Target, a DUF2188 domain-containing protein from Luteimonas (possibly one domain of it): MERNLVVIEPAPTGWRVADDLAGSDTFATKAKAILAAYALASERQQRTGRAVAIKMPDGWGGTMVVGAEA

Starting antibody Fv: VH: QVQLVQSGAEVKKPGSSVKVSCKASGGTFTILSTSWVRQAPGQGLEWMGRIVPVNGETNYAQKFQGRVTITADESTSTAYMELSSLRSEDTAVYYCASFAIERGTTVIIGIIWGQGTMVTVSS VL: DIQMTQSPSSLSASVGDRVTITCRASQGIYDDLAWYQQKPGKAPKLLIYDATTLQTGVPSRFSGSGSGTDFTFTISSLQPEDIATYYCQQYHSLPATFGGGTKVEIK

Here is the predicted structure of the unmutated complex.
């Protein structure tokens, strides 16, 4: 299991930002979750030197996987 | 501030194709996904499809599958929509609309629309 | 596909009036709903997203409420510059779909 992946997904009271190694945090809005996901991915990429992908809503009703750049 | 600027109006004959461009400019931004939405005269809004520029992934409304091709050139921040086998009922204003983040000291997330491109299909 | 039923199709109101527009989704969409304003000859402008969240720079007289299938857009005190057609749009599942629009006029 070598995927560096952060996932933004719906939660009962907002939007969860989760990764496959650490726990998760929940945010009241999608915008805050996206900001948090980019911050988490950027910090991890800086620390590890490896690209981190983000799975998130595409804004139109689908999902997309994007990469975070430092 | 971020703007989406579209190519100019087109007059086309039935059976031909049209390609409309949509360039993002102004400020520092990342375009996460871009949709194309059209509006026939006096009618409502109709979603045609979208692209994720970073990897080229597309999804098209079934009505346009086989006739629409959406592409993006991330290096120029430009998306394109090509509609083939044009008919008179394709006469509409075509809009690009992008889900975007503007980078800087404040991150803004929203949907930004181009000014629209009128495409008229007549013999 | 998720159908968005918007009502009324048009309305006329006086400056200062409270205006209410409704939108119903054919299935549950949580809060994945936007409200747009379109003035004649212009592109749509996003006013509200996630059903209730005001876009930056949008006047506070605009508001949205609802979740699931039933949504309401409100202008608390109609202004002359609010003459436009208003659309709801779901982004819960592809394809994205719009309501039929509500034309708002000043009488």
């Amino acid at each position: 299991m070598e995927r560096n992946l952060v996932v933004i997904e719906p939660a009962p009271t907002g939007w969860r930002v989760a990764d496959d190694l650490a726990g998760s945090d929940t945010f009241a809005t999608k915008a805050k979750a996206i900001l948090a996901a980019y911050a988490l991915a950027s910090e991890r990429q800086q620390r590890t030197g490896r690209a981190v992908a983000i799975k998130m809503p595409d804004g139109w009703g689908g999902t997309m996987v994007v990469g975070a750049e430092a | 501030q971020v703007q989406l600027v579209q190519s100019g109006a087109e007059v086309k004959k039935p059976g031909s194709s049209v390609k409309v461009s949509c360039k993002a400019s102004g400020g520092t931004f990342t375009i996460l996904s871009t949709s194309w939405v059209r509006q026939a005269p006096g009618q409502g809004l109709e979603w045609m499809g979208r692209i994720v520029p970073v990897n080229g992934e597309t999804n098209y409304a079934q009505k346009f599958q086989g006739r629409v091709t959406i592409t993006a050139d991330e290096s120029t921040s430009t998306a394109y929509m090509e509609l083939s086998s044009l008919r008179s009922e394709d006469t509409a204003v075509y809009y690009c609309a992008s889900f975007a983040i503007e980078r800087g000291t404040t991150v803004i997330i929203g949907i930004i629309w181009g000014q629209g491109t009128m495409v008229t299909v007549s013999s | 596909d998720i159908q968005m039923t918007q009502s009324p199709s048009s309305l006329s109101a006086s400056v200062g009036d409270r205006v209410t527009i409704t939108c119903r989704a054919s299935q549950g969409i949580y809060d994945d709903l936007a409200w747009y304003q379109q003035k004649p000859g212009k592109a749509p402008k996003l006013l509200i997203y996630d059903a209730t969240t005001l876009q930056t720079g949008v006047p506070s007289r605009f508001s949205g409420s609802g979740s699931g299938t039933d949504f309401t857009f409100t202008i608390s005190s109609l202004q002359p510059e609010d003459i436009a057609t208003y659309y709801c749009q779901q982004y819960h599942s592809l394809p994205a779909t719009f309501g039929g629009g509500t034309k708002v006029e000043i009488k």

The site combines a helical face bearing Lys30, Ile34 and Tyr38, a loop from Asp58 to Gly62, and a strand carrying Met64 and Val66. At the start, both antibody chains surround the loop's Trp60, while CDR-H3 lies against the helix. Heavy and light chain residues are marked H: and L:, target residues have no prefix, and numbering is sequential along each chain. All structures and outcomes here are computed, and none has been measured.

## Variant 1: CDR-H2

What does H:N55D do to the starting design? It is predicted to strengthen binding. H:Asn55 hydrogen-bonds to the backbone of Val65, whereas the aspartate only grazes that residue. Elsewhere, H:Thr30 and H:Arg103 gain contact with Ala70. A small adjustment of fit may be responsible, but the local contacts do not explain the gain. This becomes the working design.

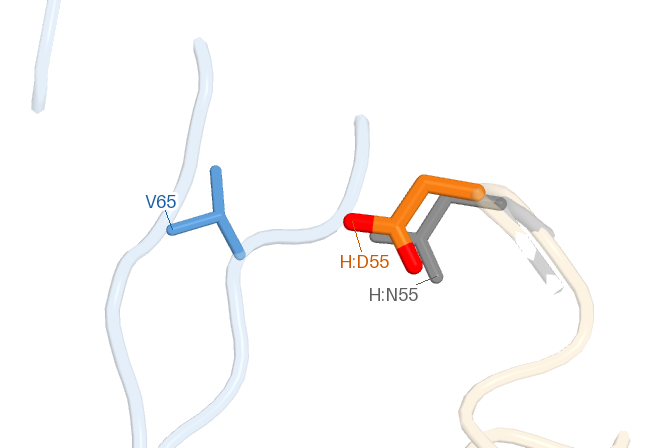
H:N55D beside Val65, with the old side chain gray, the new one orange and target residues blue. The close-ups each come from a single predicted structure, whose polar contacts are dashed; the text goes by what most predictions agree on, which may be fewer bonds.

## Variant 2: CDR-H3 and CDR-L3

How do H:A97P, L:Q89L and L:L94A fare together? They are expected to hurt. H:Pro97 keeps the alanine's contact with Trp60, and L:Leu89 meets that ring more fully than the glutamine does. But shortening L:Leu94 gives up its contacts with Trp60 and Gly62, leaving only Gly61. H:Ser33 also loses its hydrogen bonds to Trp60 and the Asp58 backbone. New nonpolar contact apparently cannot offset these losses, and the working design stands.

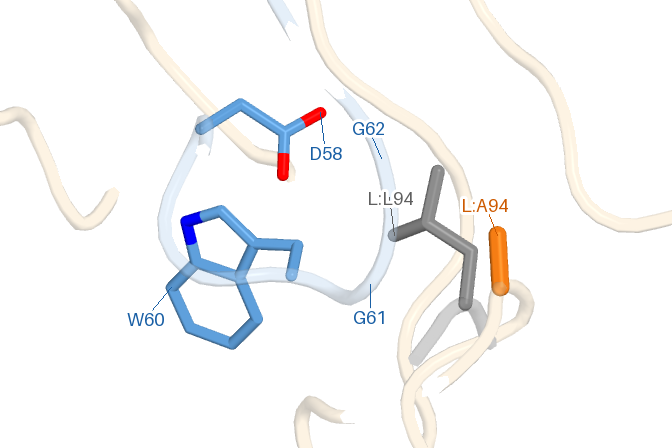
L:L94A with Asp58, Trp60, Gly61 and Gly62.

## Variant 3: CDR-H1, CDR-H2 and CDR-L1

What about H:S33L, H:D55E and L:Y30E? The set is predicted to weaken binding greatly and is dropped. H:Leu33 rests against Asp58 and Met64, but has no hydroxyl to maintain the serine's hydrogen bonds, and H:Arg50 comes off Trp60. H:Glu55 gains a salt bridge to Arg3, while L:Glu30 loses the tyrosine's faint contact with Pro10. Disruption around Trp60 is a plausible cause, though no mutation is isolated.

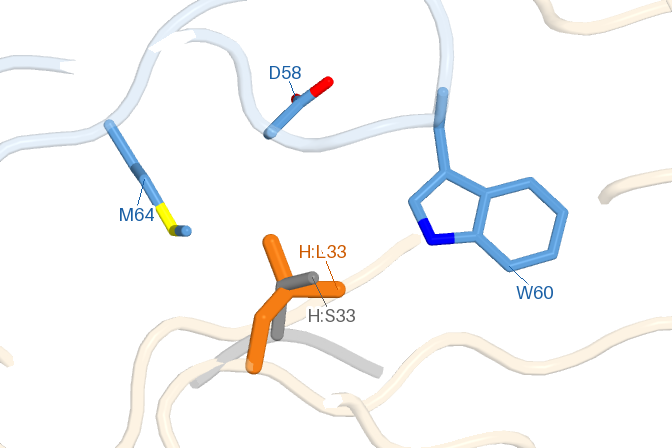
H:S33L with Asp58, Trp60 and Met64.

## Variant 4: CDR-H1

Does H:T34L make a difference? Yes, it is predicted to improve binding, and it joins the working design. The threonine has no lasting contact with the target, and the leucine only brushes Trp60, which explains little. Perhaps the larger hydrophobic side chain supports the loop from within, steadying H:Ser33 and H:Ser35, which both hydrogen-bond to Trp60.

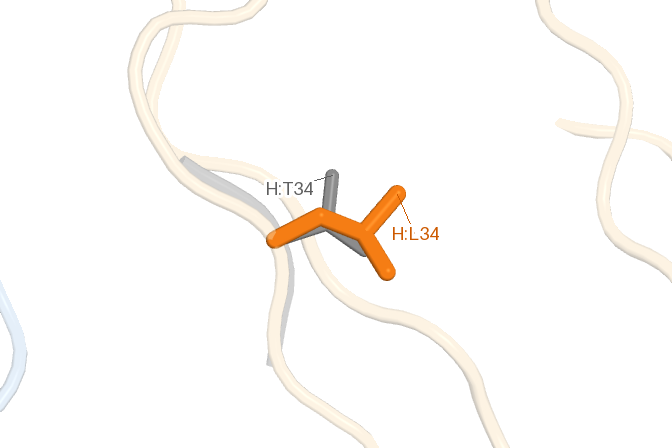
H:T34L, with no target residue close enough to be drawn.

## Variant 5: CDR-L1, CDR-L3 and framework

What follows from L:Y30R, L:Y49F and L:Y91H? Together they are expected to help. Where L:Tyr30 makes no consistent contact, the arginine lies along Pro10 and hydrogen-bonds to the backbone of Ala11 and Gly14. Its long side chain is well suited to reaching exposed carbonyls. L:His91 retains the tyrosine's contact with Trp60 and backbone bond to Gly61, and adds a hydrogen bond to Lys30. In the framework, L:Phe49 newly skims Gly59.

The added polar contacts probably outweigh H:Ile108 leaving Ala31, but the credit cannot be divided. All three mutations are carried forward.

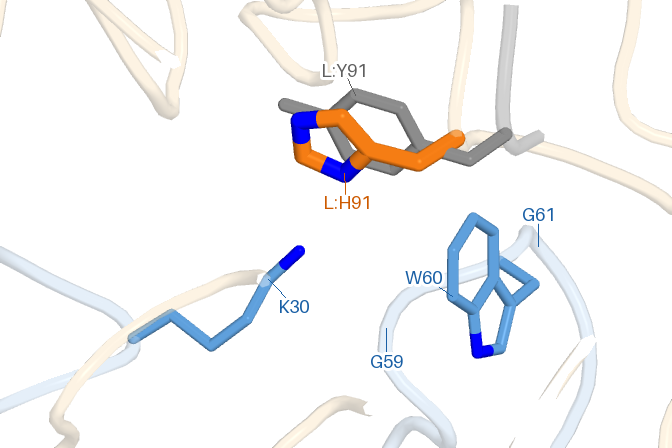
L:Y91H with Lys30, Gly59, Trp60 and Gly61.

## Variant 6: CDR-H1, CDR-H3 and CDR-L2

Where do H:T30I, H:I101Q and L:D50Y lead? Binding is predicted to weaken sharply, so none is kept. L:Asp50 forms a salt bridge with Lys30 in the working design, and the tyrosine trades it for contact with Pro10 and Trp15. H:Gln101 replaces hydrophobic contact with Tyr38 by a hydrogen bond, and H:Ile30 loses the threonine's light touch on Ala70. The pose shifts, and both H:Ser33 and H:Arg50 let go of Trp60, suggesting that the new contacts come at the center's expense.

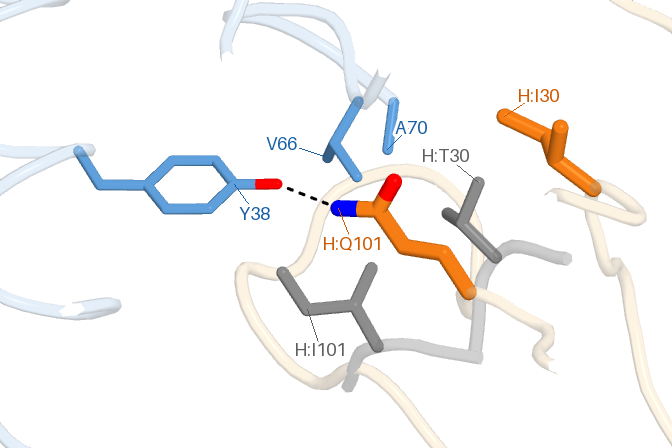
H:I101Q and H:T30I with Tyr38, Val66 and Ala70, the old binder laid onto the new pose.

## Variant 7: CDR-H3

And if the only mutation is H:I108L? Predicted binding stays about the same. The leucine keeps the isoleucine's contact with Ile34 and also reaches Ala31, while H:Arg103 loses Ala70. This part of the helix seems to accept either hydrophobic shape. The working design retains isoleucine.

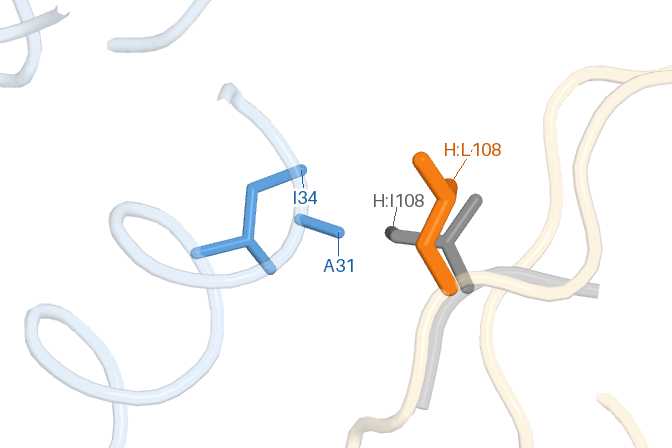
H:I108L with Ala31 and Ile34.

## Variant 8: CDR-H1

What is the effect of H:S33K? It is predicted to impair binding severely and is discarded. The antibody can no longer be placed reliably, so the lysine's contacts are unknown. A positive charge near Asp58 might look attractive, but the serine hydrogen-bonds to that residue's backbone and to Trp60. A long side chain probably cannot fit where a small hydroxyl does this job.

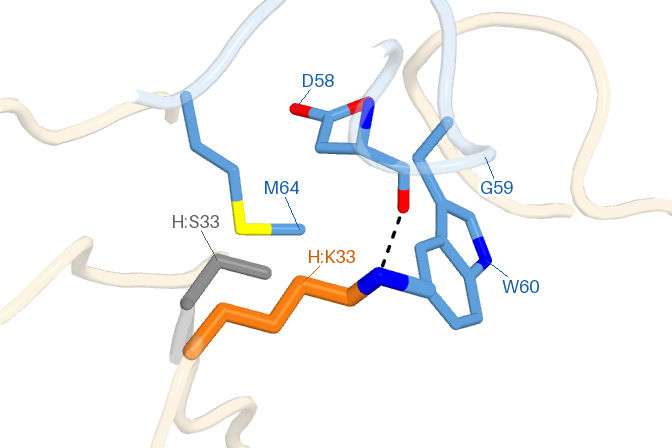
H:S33K with Asp58, Gly59, Trp60 and Met64.

## Variant 9: CDR-H3

How does the loop respond to H:S98I, H:F99N and H:I111F? They are expected to hurt considerably, leaving the working design unchanged. H:Phe99 covers Asp58, Gly59 and Met64; the asparagine keeps Met64 and bonds to the Asp58 backbone, but leaves Gly59. H:Phe111 adds Gly59 to the isoleucine's Trp60 contact, and H:Ile98 loses the serine's slight contact with Trp60. Moving the aromatic bulk may unseat the target loop, since H:Ser33 loses its bond to Trp60. The salt bridge from L:Asp32 to Lys30 also breaks.

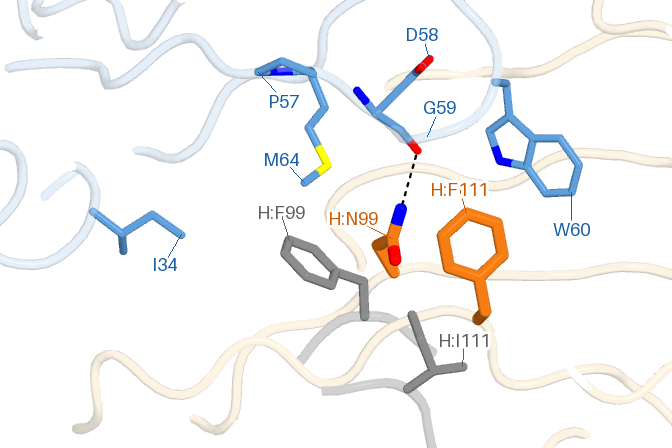
H:F99N and H:I111F with Ile34, Asp58, Gly59, Trp60 and Met64.

## Variant 10: CDR-H3

What happens with H:I101P? The prediction is weaker binding, so isoleucine stays. It sits against Tyr38, which proline scarcely reaches. Farther away, H:Ser33 exchanges its bonds to Trp60 and the Asp58 backbone for a different bond to Asp58, and H:Arg50 leaves Trp60. Similar changes accompany glutamine here in variant 6, suggesting that hydrophobic contact with Tyr38 helps position the whole antibody. Proline's backbone constraint may also contribute.

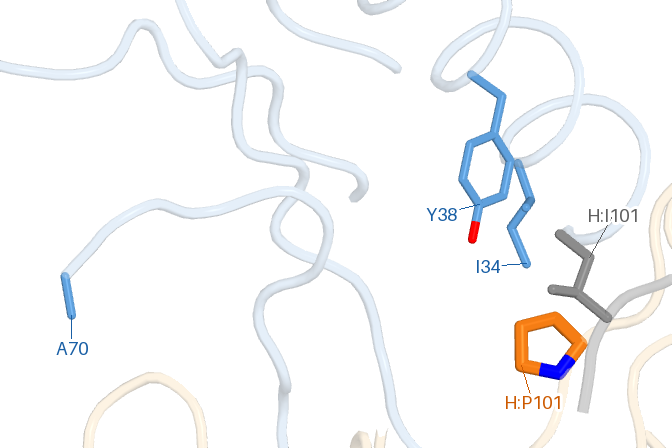
H:I101P with Ile34, Tyr38 and Ala70.

## Variant 11: CDR-H1, CDR-L1 and CDR-L3

What comes of combining H:S33Y, L:D32Y and L:L94H? A large loss of binding is predicted, and the variant is set aside. Its pose is too uncertain to assign contacts. Rings replace the small hydroxyl at H:Ser33, the charge that L:Asp32 offers Lys30, and the leucine lying across Trp60, Gly61 and Gly62. Any of these could be costly.

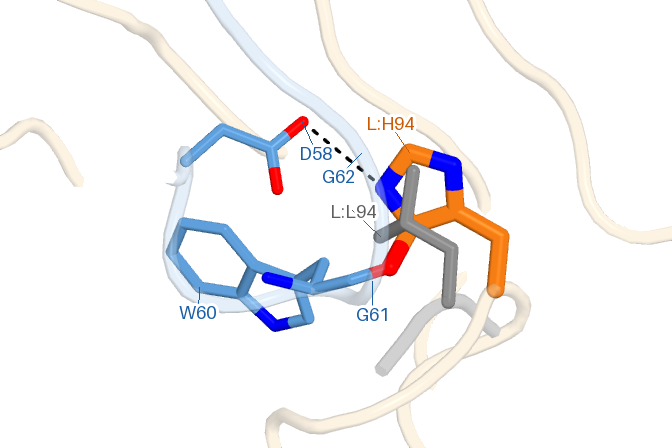
L:L94H with Asp58, Trp60, Gly61 and Gly62.

## Variant 12: CDR-H1, CDR-L1 and CDR-L3

How about H:S35F, L:R30S and L:H92S? These are predicted to impair binding greatly and are not adopted. No dependable pose emerges. Phenylalanine cannot supply the hydrogen bond from H:Ser35 to Trp60 and may crowd the ring, while serine is probably too short to reach Ala11 and Gly14 as L:Arg30 does. L:His92 has only marginal contact with Gly61 to lose.

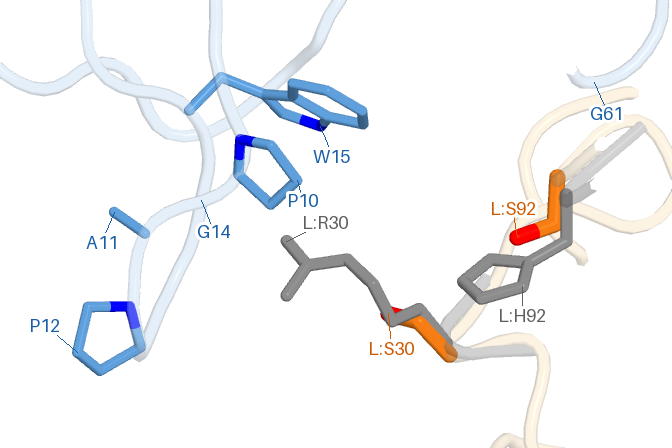
L:R30S and L:H92S with Pro10, Ala11, Gly14 and Gly61, the variant laid onto the earlier design's pose.

## Variant 13: CDR-H1, CDR-L2 and CDR-L3

What do H:L32Y, L:D50N and L:S93P bring? The trio is expected to hurt badly, so the working design remains. The model cannot settle on a placement. Tyrosine may be too bulky where H:Leu32 meets Met64, and asparagine removes the charge pairing L:Asp50 with Lys30. L:Ser93 only brushes Trp60 and Gly61, but proline could distort its loop. Their separate effects are unknown.

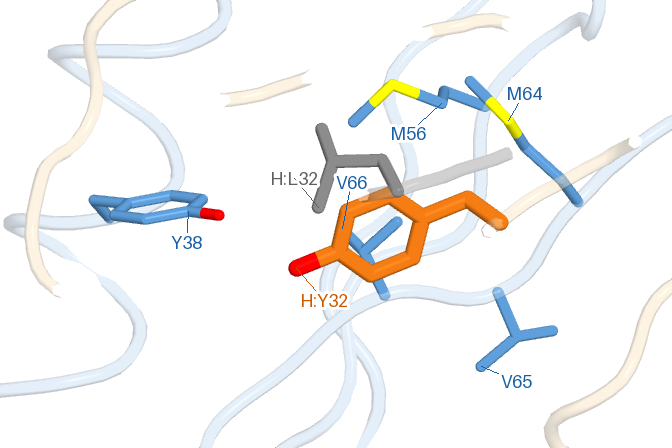
H:L32Y with Tyr38, Met56, Met64, Val65 and Val66.

## Variant 14: CDR-H3, CDR-L1 and CDR-L3

What results from H:G104M, L:D32R and L:Q90F? Predicted binding weakens markedly, and none is retained. With no trustworthy pose, only the old contacts offer clues. Arginine puts a positive charge where L:Asp32 pairs with Lys30, making repulsion likely. H:Gly104 and L:Gln90 have little or no target contact, though enlarging them could alter their loops.

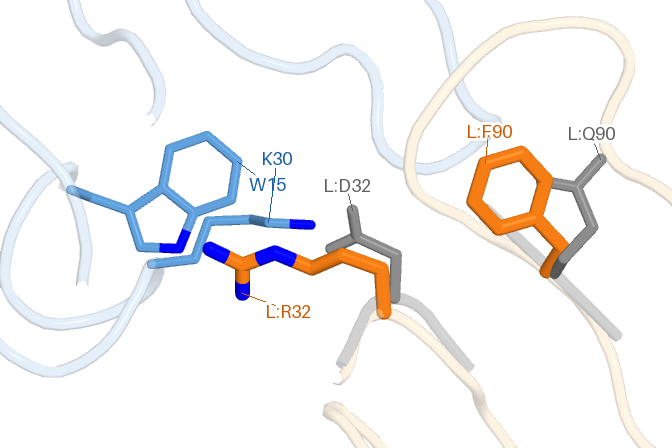
L:D32R and L:Q90F with Trp15 and Lys30, the variant laid onto the earlier design's pose.

## Variant 15: CDR-H1, CDR-H2 and CDR-L2

What is the verdict on H:S33N, H:R50Y and L:D50Y? They are predicted to weaken binding substantially and are left behind. The new contacts cannot be established. H:Arg50 forms a salt bridge with Asp58, leans on Trp60 and bonds to the Thr63 backbone, a combination tyrosine is unlikely to reproduce. L:Tyr50 cannot form the salt bridge to Lys30, and asparagine, though polar, may be too large to replace H:Ser33.

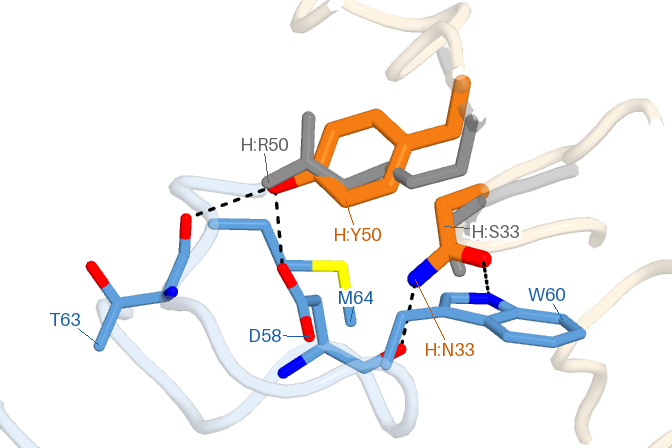
H:R50Y and H:S33N with Asp58, Trp60, Thr63 and Met64.

## Variant 16: the heavy chain CDRs

How do H:S33L, H:R50H and H:F99L perform? They are predicted to impair binding heavily, and the working design holds. The pose is again unresolved. Leucine lacks the hydroxyl of H:Ser33, histidine lacks the reach and dependable charge of H:Arg50, and H:Leu99 offers less surface than phenylalanine. All three original residues contact Asp58, so the hold on that loop probably suffers.

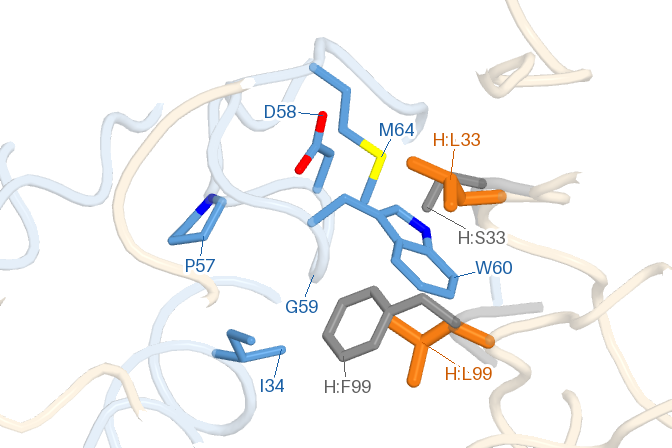
H:F99L and H:S33L with Asp58, Gly59, Trp60 and Met64, the variant laid onto the earlier design's pose.

## What the target asks of a binder

The best design is variant 5, carrying H:T34L, H:N55D, L:Y30R, L:Y49F and L:Y91H. It has a confidently modelled interface and is predicted to bind far better than the start.

Its sequence: VH: QVQLVQSGAEVKKPGSSVKVSCKASGGTFTILSLSWVRQAPGQGLEWMGRIVPVDGETNYAQKFQGRVTITADESTSTAYMELSSLRSEDTAVYYCASFAIERGTTVIIGIIWGQGTMVTVSS VL: DIQMTQSPSSLSASVGDRVTITCRASQGIRDDLAWYQQKPGKAPKLLIFDATTLQTGVPSRFSGSGSGTDFTFTISSLQPEDIATYYCQQHHSLPATFGGGTKVEIK

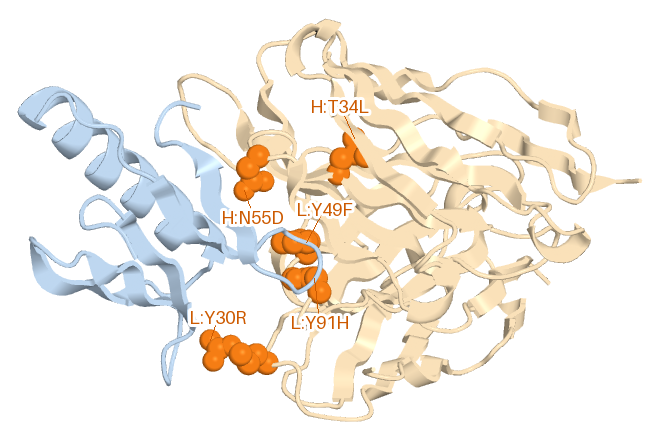
The whole final complex, target pale blue and binder pale orange, with side chains that differ from the start as orange spheres.

The predictions favor a close fit around Asp58 and Trp60: small hydroxyl side chains at H:Ser33 and H:Ser35, a long positive one at H:Arg50, and nonpolar cover from H:Phe99, H:Ile111 and L:Leu94. Lys30 is matched by the negative charges of L:Asp32 and L:Asp50 and a hydrogen bond from L:His91, while L:Arg30 reaches the backbone of Ala11 and Gly14. Hydrophobic side chains suit Met64, Tyr38 and Ile34, met by H:Leu32, H:Ile101 and H:Ile108, the last of which can equally be leucine. H:Leu34 and H:Asp55 are favored despite little direct contact.

The predictions argue against enlarging H:Ser33, putting proline at H:Ile101 and, on evidence from combined mutations only, removing the charges facing Asp58 and Lys30. Above all, they disfavor gaining new contacts at the cost of the hydrogen bonds around Trp60.